The target here is a glyoxalase-like domain protein from Leptospira, and the binder is a 75-residue minibinder.

Target sequence: MIHHIAIATDHPDLLKIFYDRLPGIEFEKDNLLSDGSIRSTWFRCGEALIMIEREEFRKGPQALVFDAKSSDIKKQIEMQLGDKIEDRTEYTIYLRDPDGNRIGYSSYPNPWTTQ

Starting binder sequence: GYDFPDDAKFTVFSKGKNKVIVVLQPDPETGKLLFFDSFEVPKEDFEDVKEELKEKYPDAEFFDNFKEFMKEYYR

Structure prediction before any mutation:
Amino acid sequence: MIHHIAIATDHPDLLKIFYDRLPGIEFEKDNLLSDGSIRSTWFRCGEALIMIEREEFRKGPQALVFDAKSSDIKKQIEMQLGDKIEDRTEYTIYLRDPDGNRIGYSSYPNPWTTQ
Amino acid sequence: GYDFPDDAKFTVFSKGKNKVIVVLQPDPETGKLLFFDSFEVPKEDFEDVKEELKEKYPDAEFFDNFKEFMKEYYR
Repeated sequence: MIHHIAIATDHPDLLKIFYDRLPGIEFEKDNLLSDGSIRSTWFRCGEALIMIEREEFRKGPQALVFDAKSSDIKKQIEMQLGDKIEDRTEYTIYLRDPDGNRIGYSSYPNPWTTQ
Repeated sequence: GYDFPDDAKFTVFSKGKNKVIVVLQPDPETGKLLFFDSFEVPKEDFEDVKEELKEKYPDAEFFDNFKEFMKEYYR
């Protein structure tokens, strides 16, 4: 079981705007610097945390892929993100966050269907 | 030229010598604002860019106070 994934960014507010609206992802908390700016902003996907951390550089995983097992979540993904999908396999859809990190949703081992 | 949705909303924050303009679109089902695009402009160009956006998207809301925007829409 993965405890957390960390993503480095030089503008965490922008990633917060994006990640806070992703299907199946819930805002957890902000950790603030003394001037009130975001040091990190955290989101939860199931039991795992996504920790978006302020750095002077951008760095993320090769790909970060979330579970999408139910037909309801797959429909929400298609409706909300459909125009942003860059690639598909039989099981998985892929897109990019505002930093260009590759993210996606997968129904593996079941084929991706929205019927 | 700009190619954003007719129902776009805009906000802006400072990053160094630049402004980052964020373009959002309301979700037709929930009304929640979704990230559409973002881009940077030099601070000295911002007022000209803002006026151009207001001319092309006259009905769009432009939220100048980023902290207030984030509190209202992204608590």

Every structure and every change in binding described below was computed by a model, and nothing was tested in the lab.

Trial 1 was a single swap, Leu34Phe, made on the starting design as the first incumbent. Leu34 sat on the binder's third strand and packed against the target's Arg21 and Gln80. Versus the incumbent, Leu34Phe was predicted to bind worse, so Leu34 stayed. Phe34 still packed on Arg21 and Gln80, and the binder's Tyr74 gained a hydrogen bond to the backbone of Ile17. However, Tyr73 lost its backbone hydrogen bond to Arg21, and Lys32 came close to that same arginine, two positive charges together. Those side effects may explain the drop.

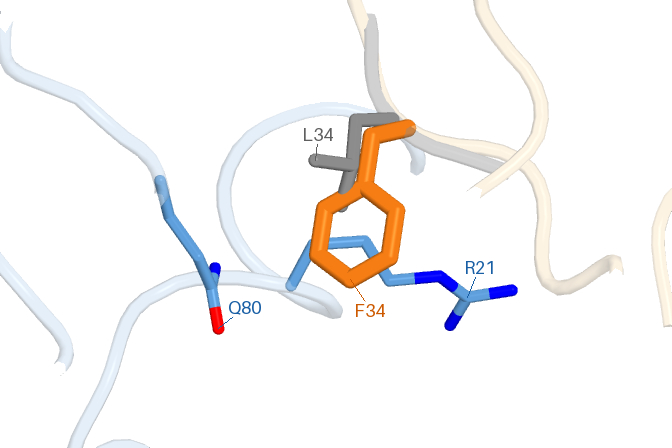
Close-up of Leu34Phe, with the old side chain gray, the new one orange and the target's Arg21 and Gln80 blue. Each close-up shows one of several predicted models, with close polar atoms joined by dashes; the discussion ignores those that don't recur across predictions.

Trial 2 went to the binder's C-terminal end with Tyr73Gln/Tyr74Arg. Tyr73 made a backbone hydrogen bond to the target's Arg21. Tyr74 made one to Lys16 and laid its ring on Ile17, Asp20 and Arg21. The double variant was predicted to bind the target far worse, and the incumbent held. The model found no reliable placement for it, so there are no new contacts to read. One plausible factor is that Arg74 put a positive charge where the target already has Lys16 and Arg21.

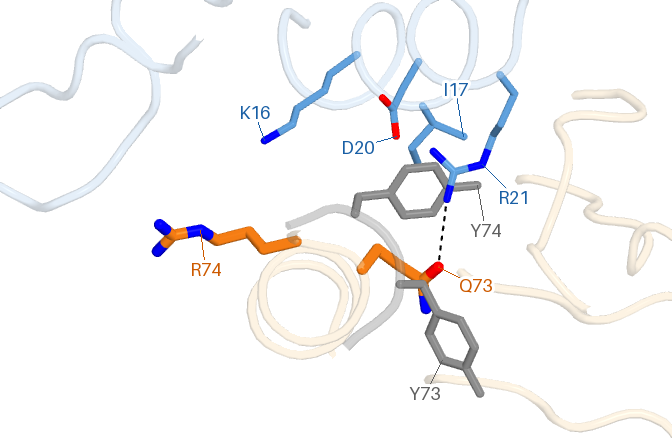
Close-up of Tyr74Arg and Tyr73Gln near the target's Lys16, Ile17, Asp20 and Arg21.

Trial 3 combined Leu34Phe/Phe36Asp/Tyr74Phe, still on the starting design. Leu34 packed on Arg21 and Gln80, Phe36 (also on strand 3) offered only a backbone hydrogen bond to the target's Lys84, and Tyr74 had the contacts just described. What the triple swap produced, where the target is concerned, was tighter predicted binding, and all three changes were carried forward. Asp36 kept the backbone bond and added a salt bridge to Lys84. Phe74 kept its backbone bond to Lys16 and its packing on Ile17 and Arg21. Acid against lysine is a sensible reason for the gain, though the trial can't separate the three swaps.

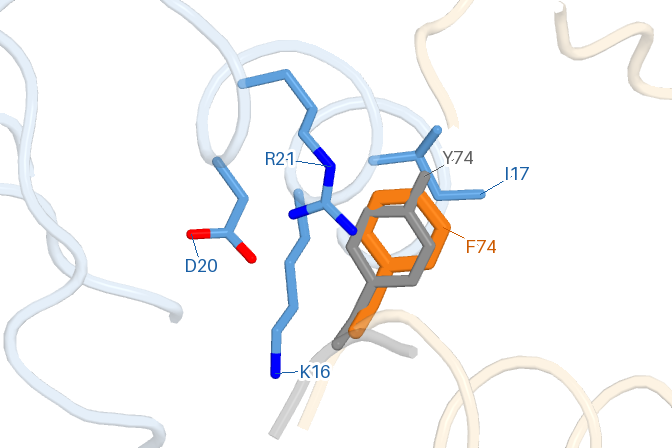
Close-up of Tyr74Phe beside the target's Lys16, Ile17, Asp20 and Arg21.

Trial 4 tried Val22Thr/Phe34Leu on this new incumbent. Val22, on strand 2, packed on the target's Leu14, while Phe34 covered Arg21 and Gln80. Versus the incumbent, the pair was predicted to bind far worse, and neither swap was kept. The model couldn't place the variant with any certainty. Threonine is more polar than valine, which may suit a leucine neighbor less well, but the return to Leu34 is tangled up in the same result.

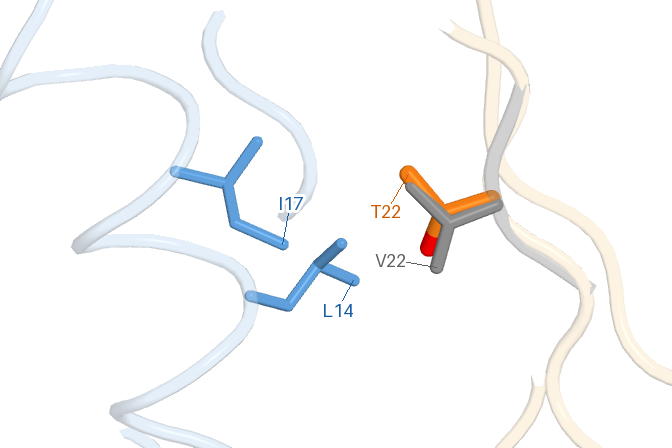
Close-up of Val22Thr, laid onto the earlier design's pose, near the target's Leu14 and Ile17.

Trial 5 was Lys15Tyr/Phe34Glu. Lys15, on strand 1, formed a salt bridge with the target's Asp10 but also sat close to Arg58, a like charge. Phe34 packed on Arg21 and Gln80 as before. The Lys15Tyr/Phe34Glu variant was predicted to bind the target far worse, leaving the incumbent in place. Its position on the target was too uncertain to interpret. Tyrosine can't replace lysine's charge opposite Asp10, which may have contributed.

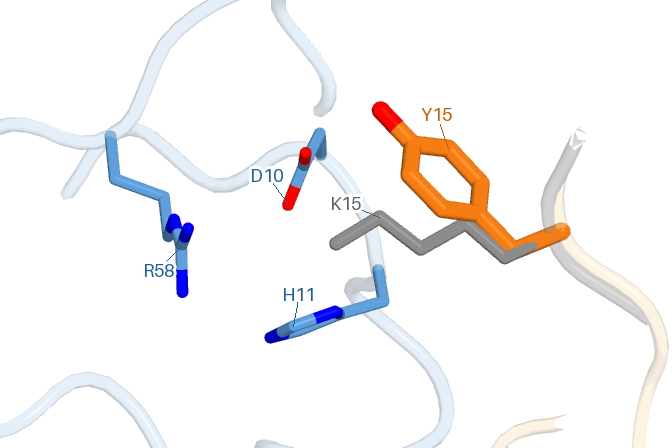
Close-up of Lys15Tyr, laid onto the earlier design's pose, near the target's Asp10, His11 and Arg58.

Trial 6 trimmed three side chains at once: Lys32Ala/Ser38Ala/Phe66Val. Lys32 packed on Arg21 despite the matching charge, Ser38 touched Leu14, and Phe66, on the binder's second helix, packed on Asp13 and Ile17. What came out, where the target is concerned, was far weaker predicted binding, and the incumbent stayed. The binder shifted on the target. Val66 now met Leu14 instead, Ala32 met Asp83, Ala38 had no steady partner, and Leu33 lost its backbone bond to Arg21. Valine is smaller than phenylalanine, so lost bulk is a likely contributor.

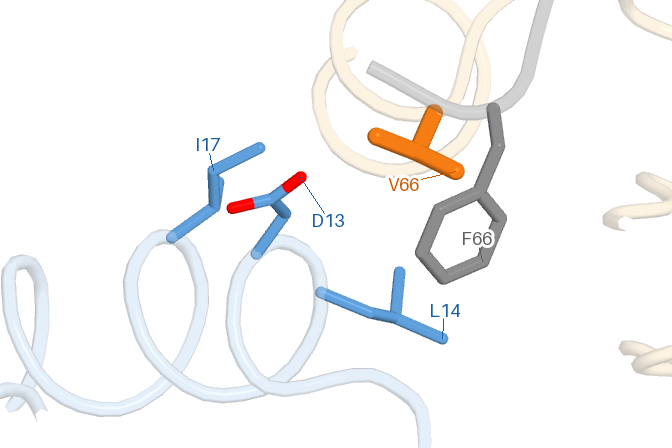
Close-up of Phe66Val, with the old binder laid onto the new pose, near the target's Asp13, Leu14 and Ile17.

Trial 7 was Leu33Gly/Phe34Tyr/Phe74Tyr. Leu33 gave a backbone hydrogen bond to Arg21, Phe34 packed on Arg21 and Gln80, and Phe74 bonded through its backbone to Lys16 while packing on Ile17 and Arg21. Versus the incumbent, this triple was predicted to bind far worse, and it was dropped. No trustworthy pose emerged. Glycine is unusually flexible and could have loosened the strand, but that is a guess with three swaps in play.

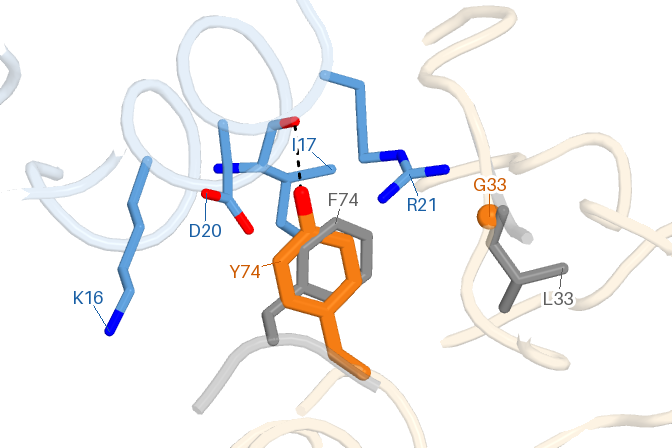
Close-up of Phe74Tyr and Leu33Gly near the target's Lys16, Ile17, Asp20 and Arg21.

Trial 8 isolated one position with Lys15Arg, again starting from the salt bridge to Asp10 and the nearby Arg58. The Lys15Arg variant was predicted to bind the target about as well, so the incumbent wasn't replaced. Arg15 kept both the salt bridge and the awkward proximity to Arg58, while Phe35 and Ser38 lost their packing on Leu14. One positive side chain standing in for another probably explains the near tie.

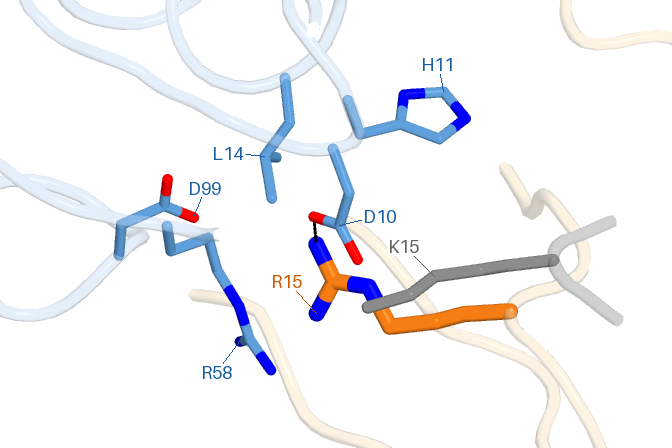
Close-up of Lys15Arg near the target's Asp10, His11, Leu14, Arg58 and Asp99.

Trial 9 paired Lys15Glu/Phe34Arg, reversing the charge at 15 and adding a positive one at 34, where Phe34 packed on Arg21 and Gln80. What this pair produced, where the target is concerned, was essentially unaltered predicted binding, and the incumbent remained. Glu15 gave up the salt bridge and packed on His11. Arg34 still covered Arg21 and Gln80, the binder's Asp27 gained a hydrogen bond to Gln80, and Lys32 let go of Arg21. Gains and losses may simply have offset each other.

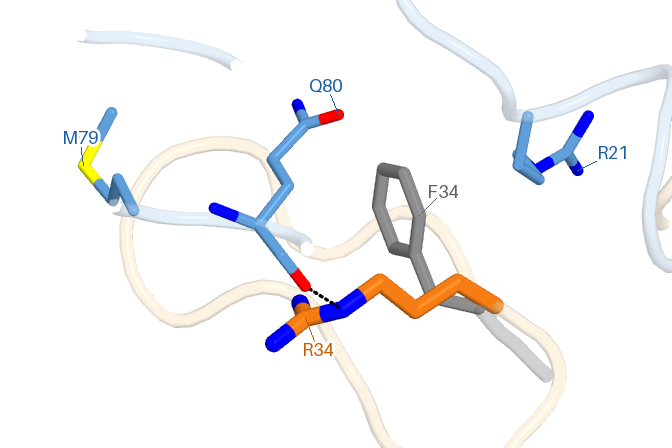
Close-up of Phe34Arg near the target's Arg21, Met79 and Gln80.

Trial 10 was Leu33Phe/Phe35Trp/Tyr73Lys. Leu33 and Tyr73 each made a backbone hydrogen bond to Arg21, and Phe35, in the middle of strand 3, packed on the target's Leu14, Ile17, Phe18 and Pro98. Versus the incumbent, the triple was predicted to bind far worse, and it went no further. The model had no dependable pose to offer. Tryptophan is larger than phenylalanine and may not have fitted that greasy pocket, but the blame can't be assigned.

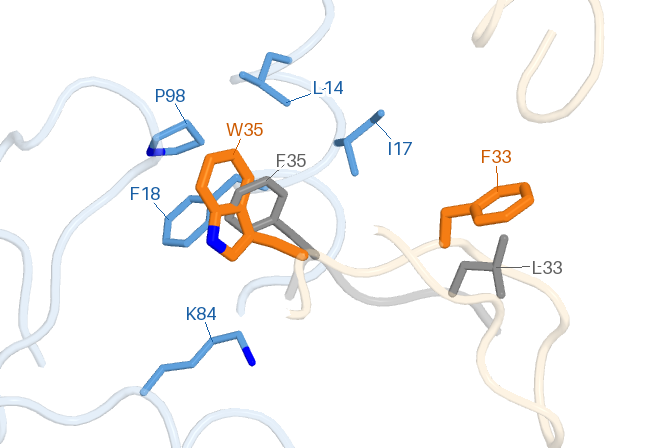
Close-up of Phe35Trp and Leu33Phe near the target's Leu14, Ile17, Phe18, Lys84 and Pro98.

Trial 11 was Phe34Tyr/Asp36Gln/Phe66Arg. Phe34 lay on Arg21 and Gln80, Asp36 held its salt bridge to Lys84, and Phe66 packed on Asp13 and Ile17. This variant was predicted to bind the target far worse, and the incumbent survived. Tyr34 kept its partners. Gln36 kept only the backbone bond to Lys84, and Arg66 formed a salt bridge with Asp13 but lost Ile17. Giving up one charge pair and some greasy packing may have cost more than the new salt bridge returned.

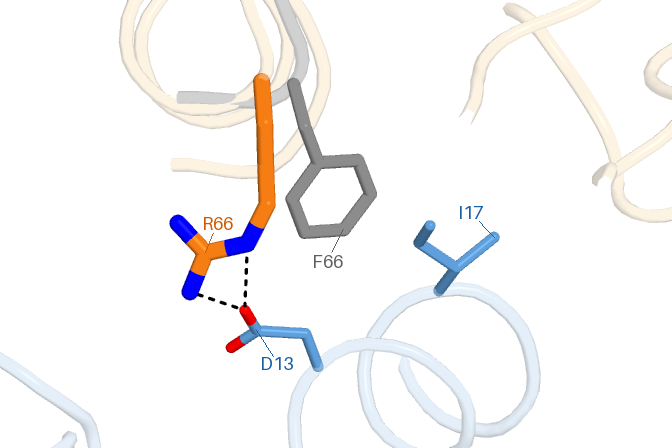
Close-up of Phe66Arg near the target's Asp13 and Ile17.

Trial 12 was Asp36Tyr/Met70Tyr. Asp36 had its salt bridge to Lys84, and Met70, on helix 2, packed on the target's Lys16 and Ile17. What the pair produced, where the target is concerned, was far weaker predicted binding, so neither was adopted. Tyr70 actually kept its packing and gained a hydrogen bond to Asp20. Tyr36 kept just the backbone bond to Lys84, and Phe74 lost its own to Lys16. The missing salt bridge is the plainest suspect.

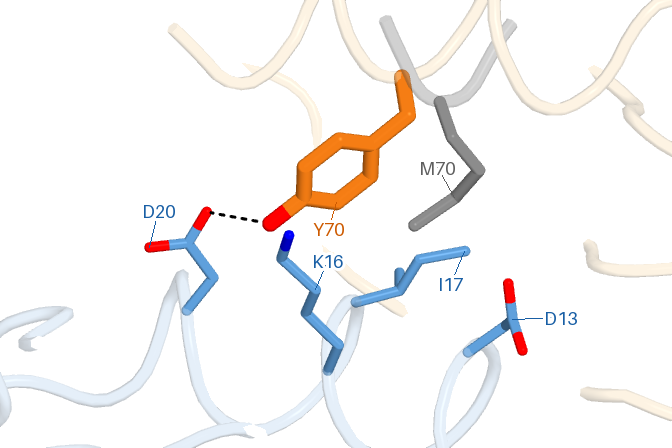
Close-up of Met70Tyr near the target's Asp13, Lys16, Ile17 and Asp20.

Trial 13 was Phe34Met/Ser38Leu, replacing the ring over Arg21 and Gln80 and the small serine against Leu14. Versus the incumbent, it was predicted to bind far worse, and both swaps were discarded. With no settled pose, the contacts can't explain why. Leucine is much bulkier than serine, so crowding near Leu14 is possible.

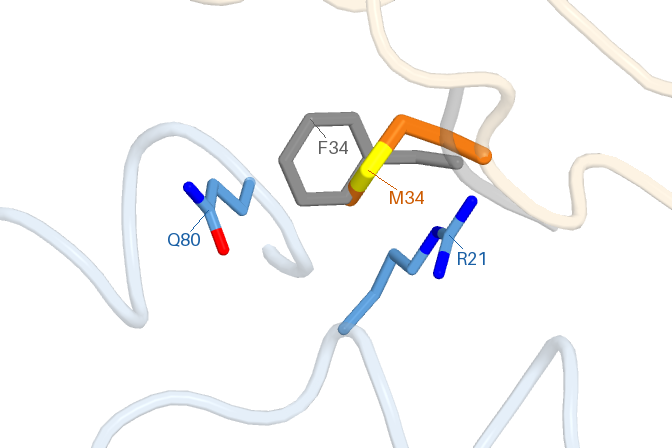
Close-up of Phe34Met near the target's Arg21 and Gln80.

Trial 14 was Leu33Ala/Phe35Met/Met70Trp. It touched the backbone bond to Arg21, the ring among Leu14, Ile17, Phe18 and Pro98, and the methionine on Lys16 and Ile17. The variant was predicted to bind the target far worse, and the incumbent stood. Again the model couldn't settle where the binder sits. Losing the aromatic ring at 35 may have hurt, but the other two swaps are equally open to suspicion.

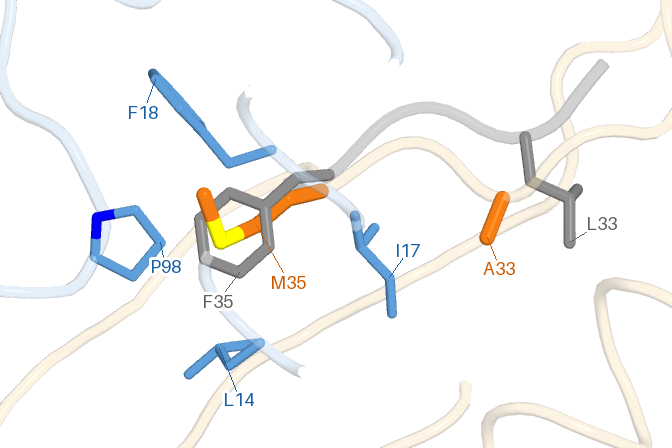
Close-up of Phe35Met and Leu33Ala near the target's Leu14, Ile17, Phe18 and Pro98.

Trial 15 changed only Leu33Met. Leu33's listed contact was its backbone hydrogen bond to Arg21. What Leu33Met produced, where the target is concerned, was tighter predicted binding, and Met33 joined the incumbent. The backbone bond was still there and no other contact changed, so the contacts don't explain the gain.

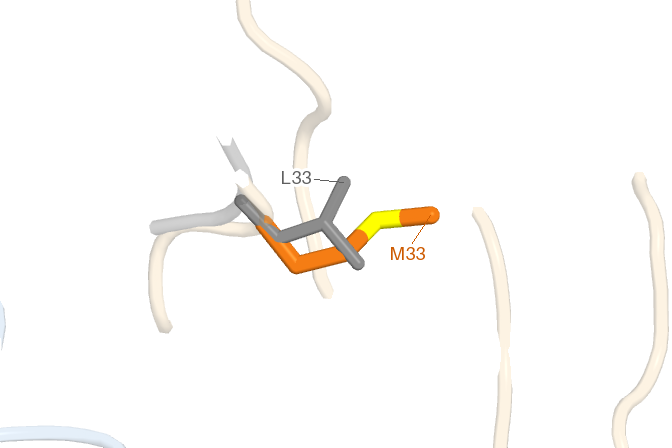
Close-up of Leu33Met, where no target residue is close enough to be drawn.

Trial 16 was Phe35Leu/Phe66Tyr, altering the ring among Leu14, Ile17, Phe18 and Pro98 and the one on Asp13 and Ile17. Versus the incumbent, the pair was predicted to bind far worse, and it was rejected. Leu35 lost Pro98. Tyr66 gained a hydrogen bond to Asp13 but lost Ile17, and Phe74 lost its backbone bond to Lys16. Less greasy contact overall is a reasonable reading.

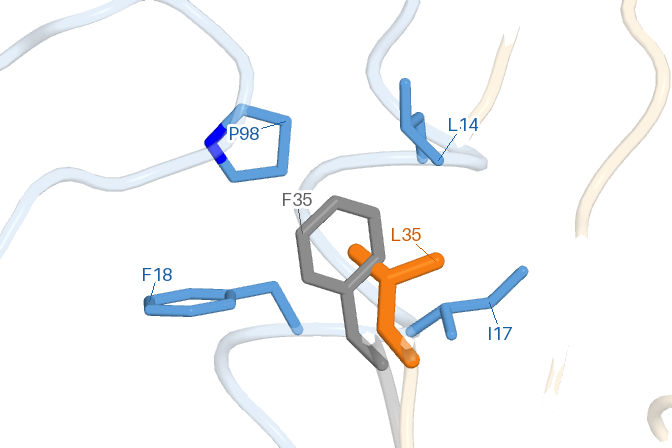
Close-up of Phe35Leu near the target's Leu14, Ile17, Phe18 and Pro98.

Trial 17 was Lys15His/Phe34Leu/Phe74Tyr. Lys15 held Asp10, Phe34 covered Arg21 and Gln80, and Phe74 packed on Ile17, Asp20 and Arg21 besides its backbone bond to Lys16. This variant was predicted to bind the target far worse, and nothing was carried over. It had no reliable pose, so the contacts can't say which swap mattered.

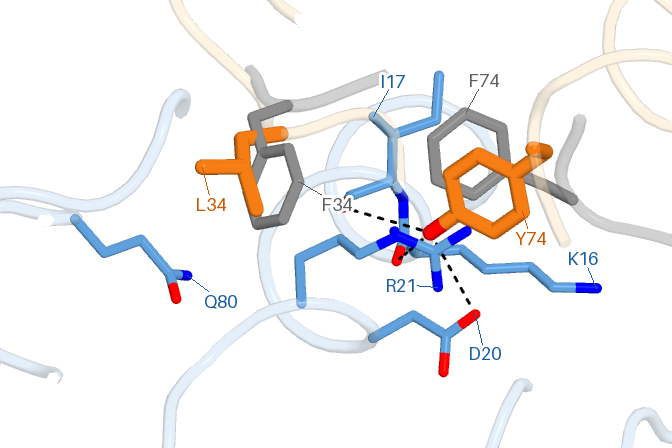
Close-up of Phe74Tyr and Phe34Leu near the target's Lys16, Ile17, Asp20, Arg21 and Gln80.

Trial 18 was Lys15His/Phe35Tyr, from the same salt bridge to Asp10 and the same ring among Leu14, Ile17, Phe18 and Pro98. What it produced, where the target is concerned, was tighter predicted binding, and both swaps entered the incumbent. His15 packed on Asp10 and hydrogen-bonded to both its side chain and its backbone. Tyr35 kept all of Phe35's partners. The richer contact with Asp10 is a likely reason, though Tyr35 may have helped.

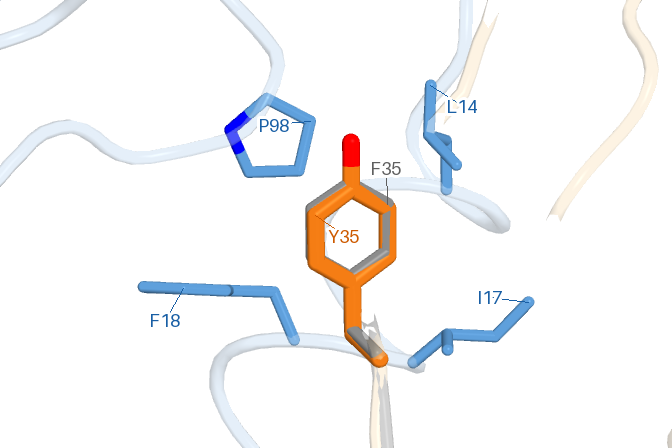
Close-up of Phe35Tyr near the target's Leu14, Ile17, Phe18 and Pro98.

Trial 19 was Phe34Leu/Phe66Trp, at the ring over Arg21 and Gln80 and the one on Asp13 and Ile17. Versus the incumbent, the pair was predicted to bind far worse, and it was not kept. Leu34 held the same partners, and Trp66 kept its own while adding a hydrogen bond to Asp13. The contacts don't account for so large a drop.

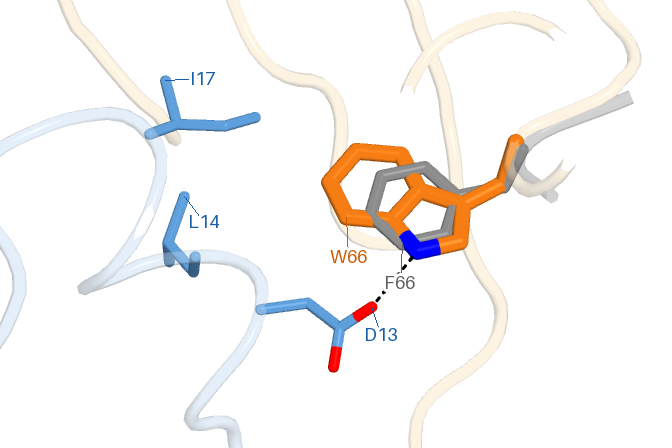
Close-up of Phe66Trp near the target's Asp13, Leu14 and Ile17.

The overall best was therefore the incumbent from trial 18, carrying Lys15His/Leu33Met/Leu34Phe/Phe35Tyr/Phe36Asp/Tyr74Phe, and it was predicted to bind far better than the starting design.

Final binder sequence: GYDFPDDAKFTVFSHGKNKVIVVLQPDPETGKMFYDDSFEVPKEDFEDVKEELKEKYPDAEFFDNFKEFMKEYFR

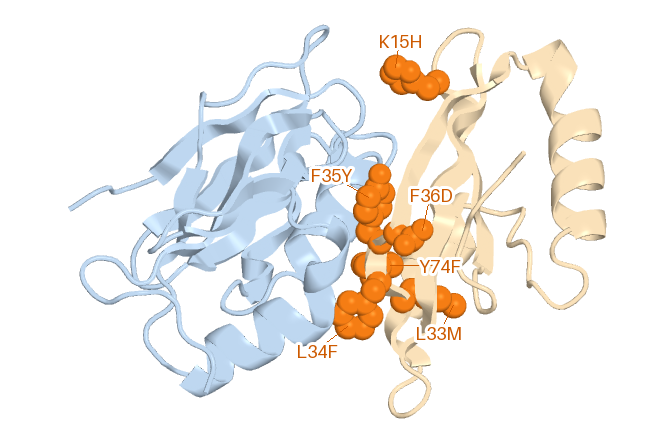
The whole final complex, with the target pale blue, the binder pale orange and the side chains that differ from the start shown as orange spheres.

As for what this target wants from a binder, the predictions favor a greasy, largely aromatic core with well-placed polar contacts at its edges. At 35, keep an aromatic ring of phenylalanine or tyrosine size against Leu14, Ile17, Phe18 and Pro98; the trials with tryptophan, methionine or leucine there all fell far behind, though always with other swaps. Phe66 on Asp13 and Ile17 is best left alone, since valine, arginine, tyrosine and tryptophan all appeared in poor combinations, even when they gained a polar bond to Asp13. Met70, Val22 and Ser38 also look worth keeping, on similarly mixed evidence.

At the edges, aspartate at 36 suits Lys84, and the trials that removed it did badly. Position 15 faces Asp10: histidine came with a gain in one combination, arginine matched lysine, and even glutamate was tolerated alongside Arg34, so a positive charge isn't strictly required. Position 34 is harder to pin down. Phenylalanine is in the best design, yet it was worse when tried alone on the start, and arginine drew level in a pair. Phe74 sits well by Ile17 and Arg21, and arginine there is a poor bet beside Lys16 and Arg21. At 33, methionine is the one clear single-swap gain, while glycine, alanine and phenylalanine appeared only in failed combinations. Above all, a new hydrogen bond or salt bridge shouldn't be bought by giving up the greasy packing around Ile17.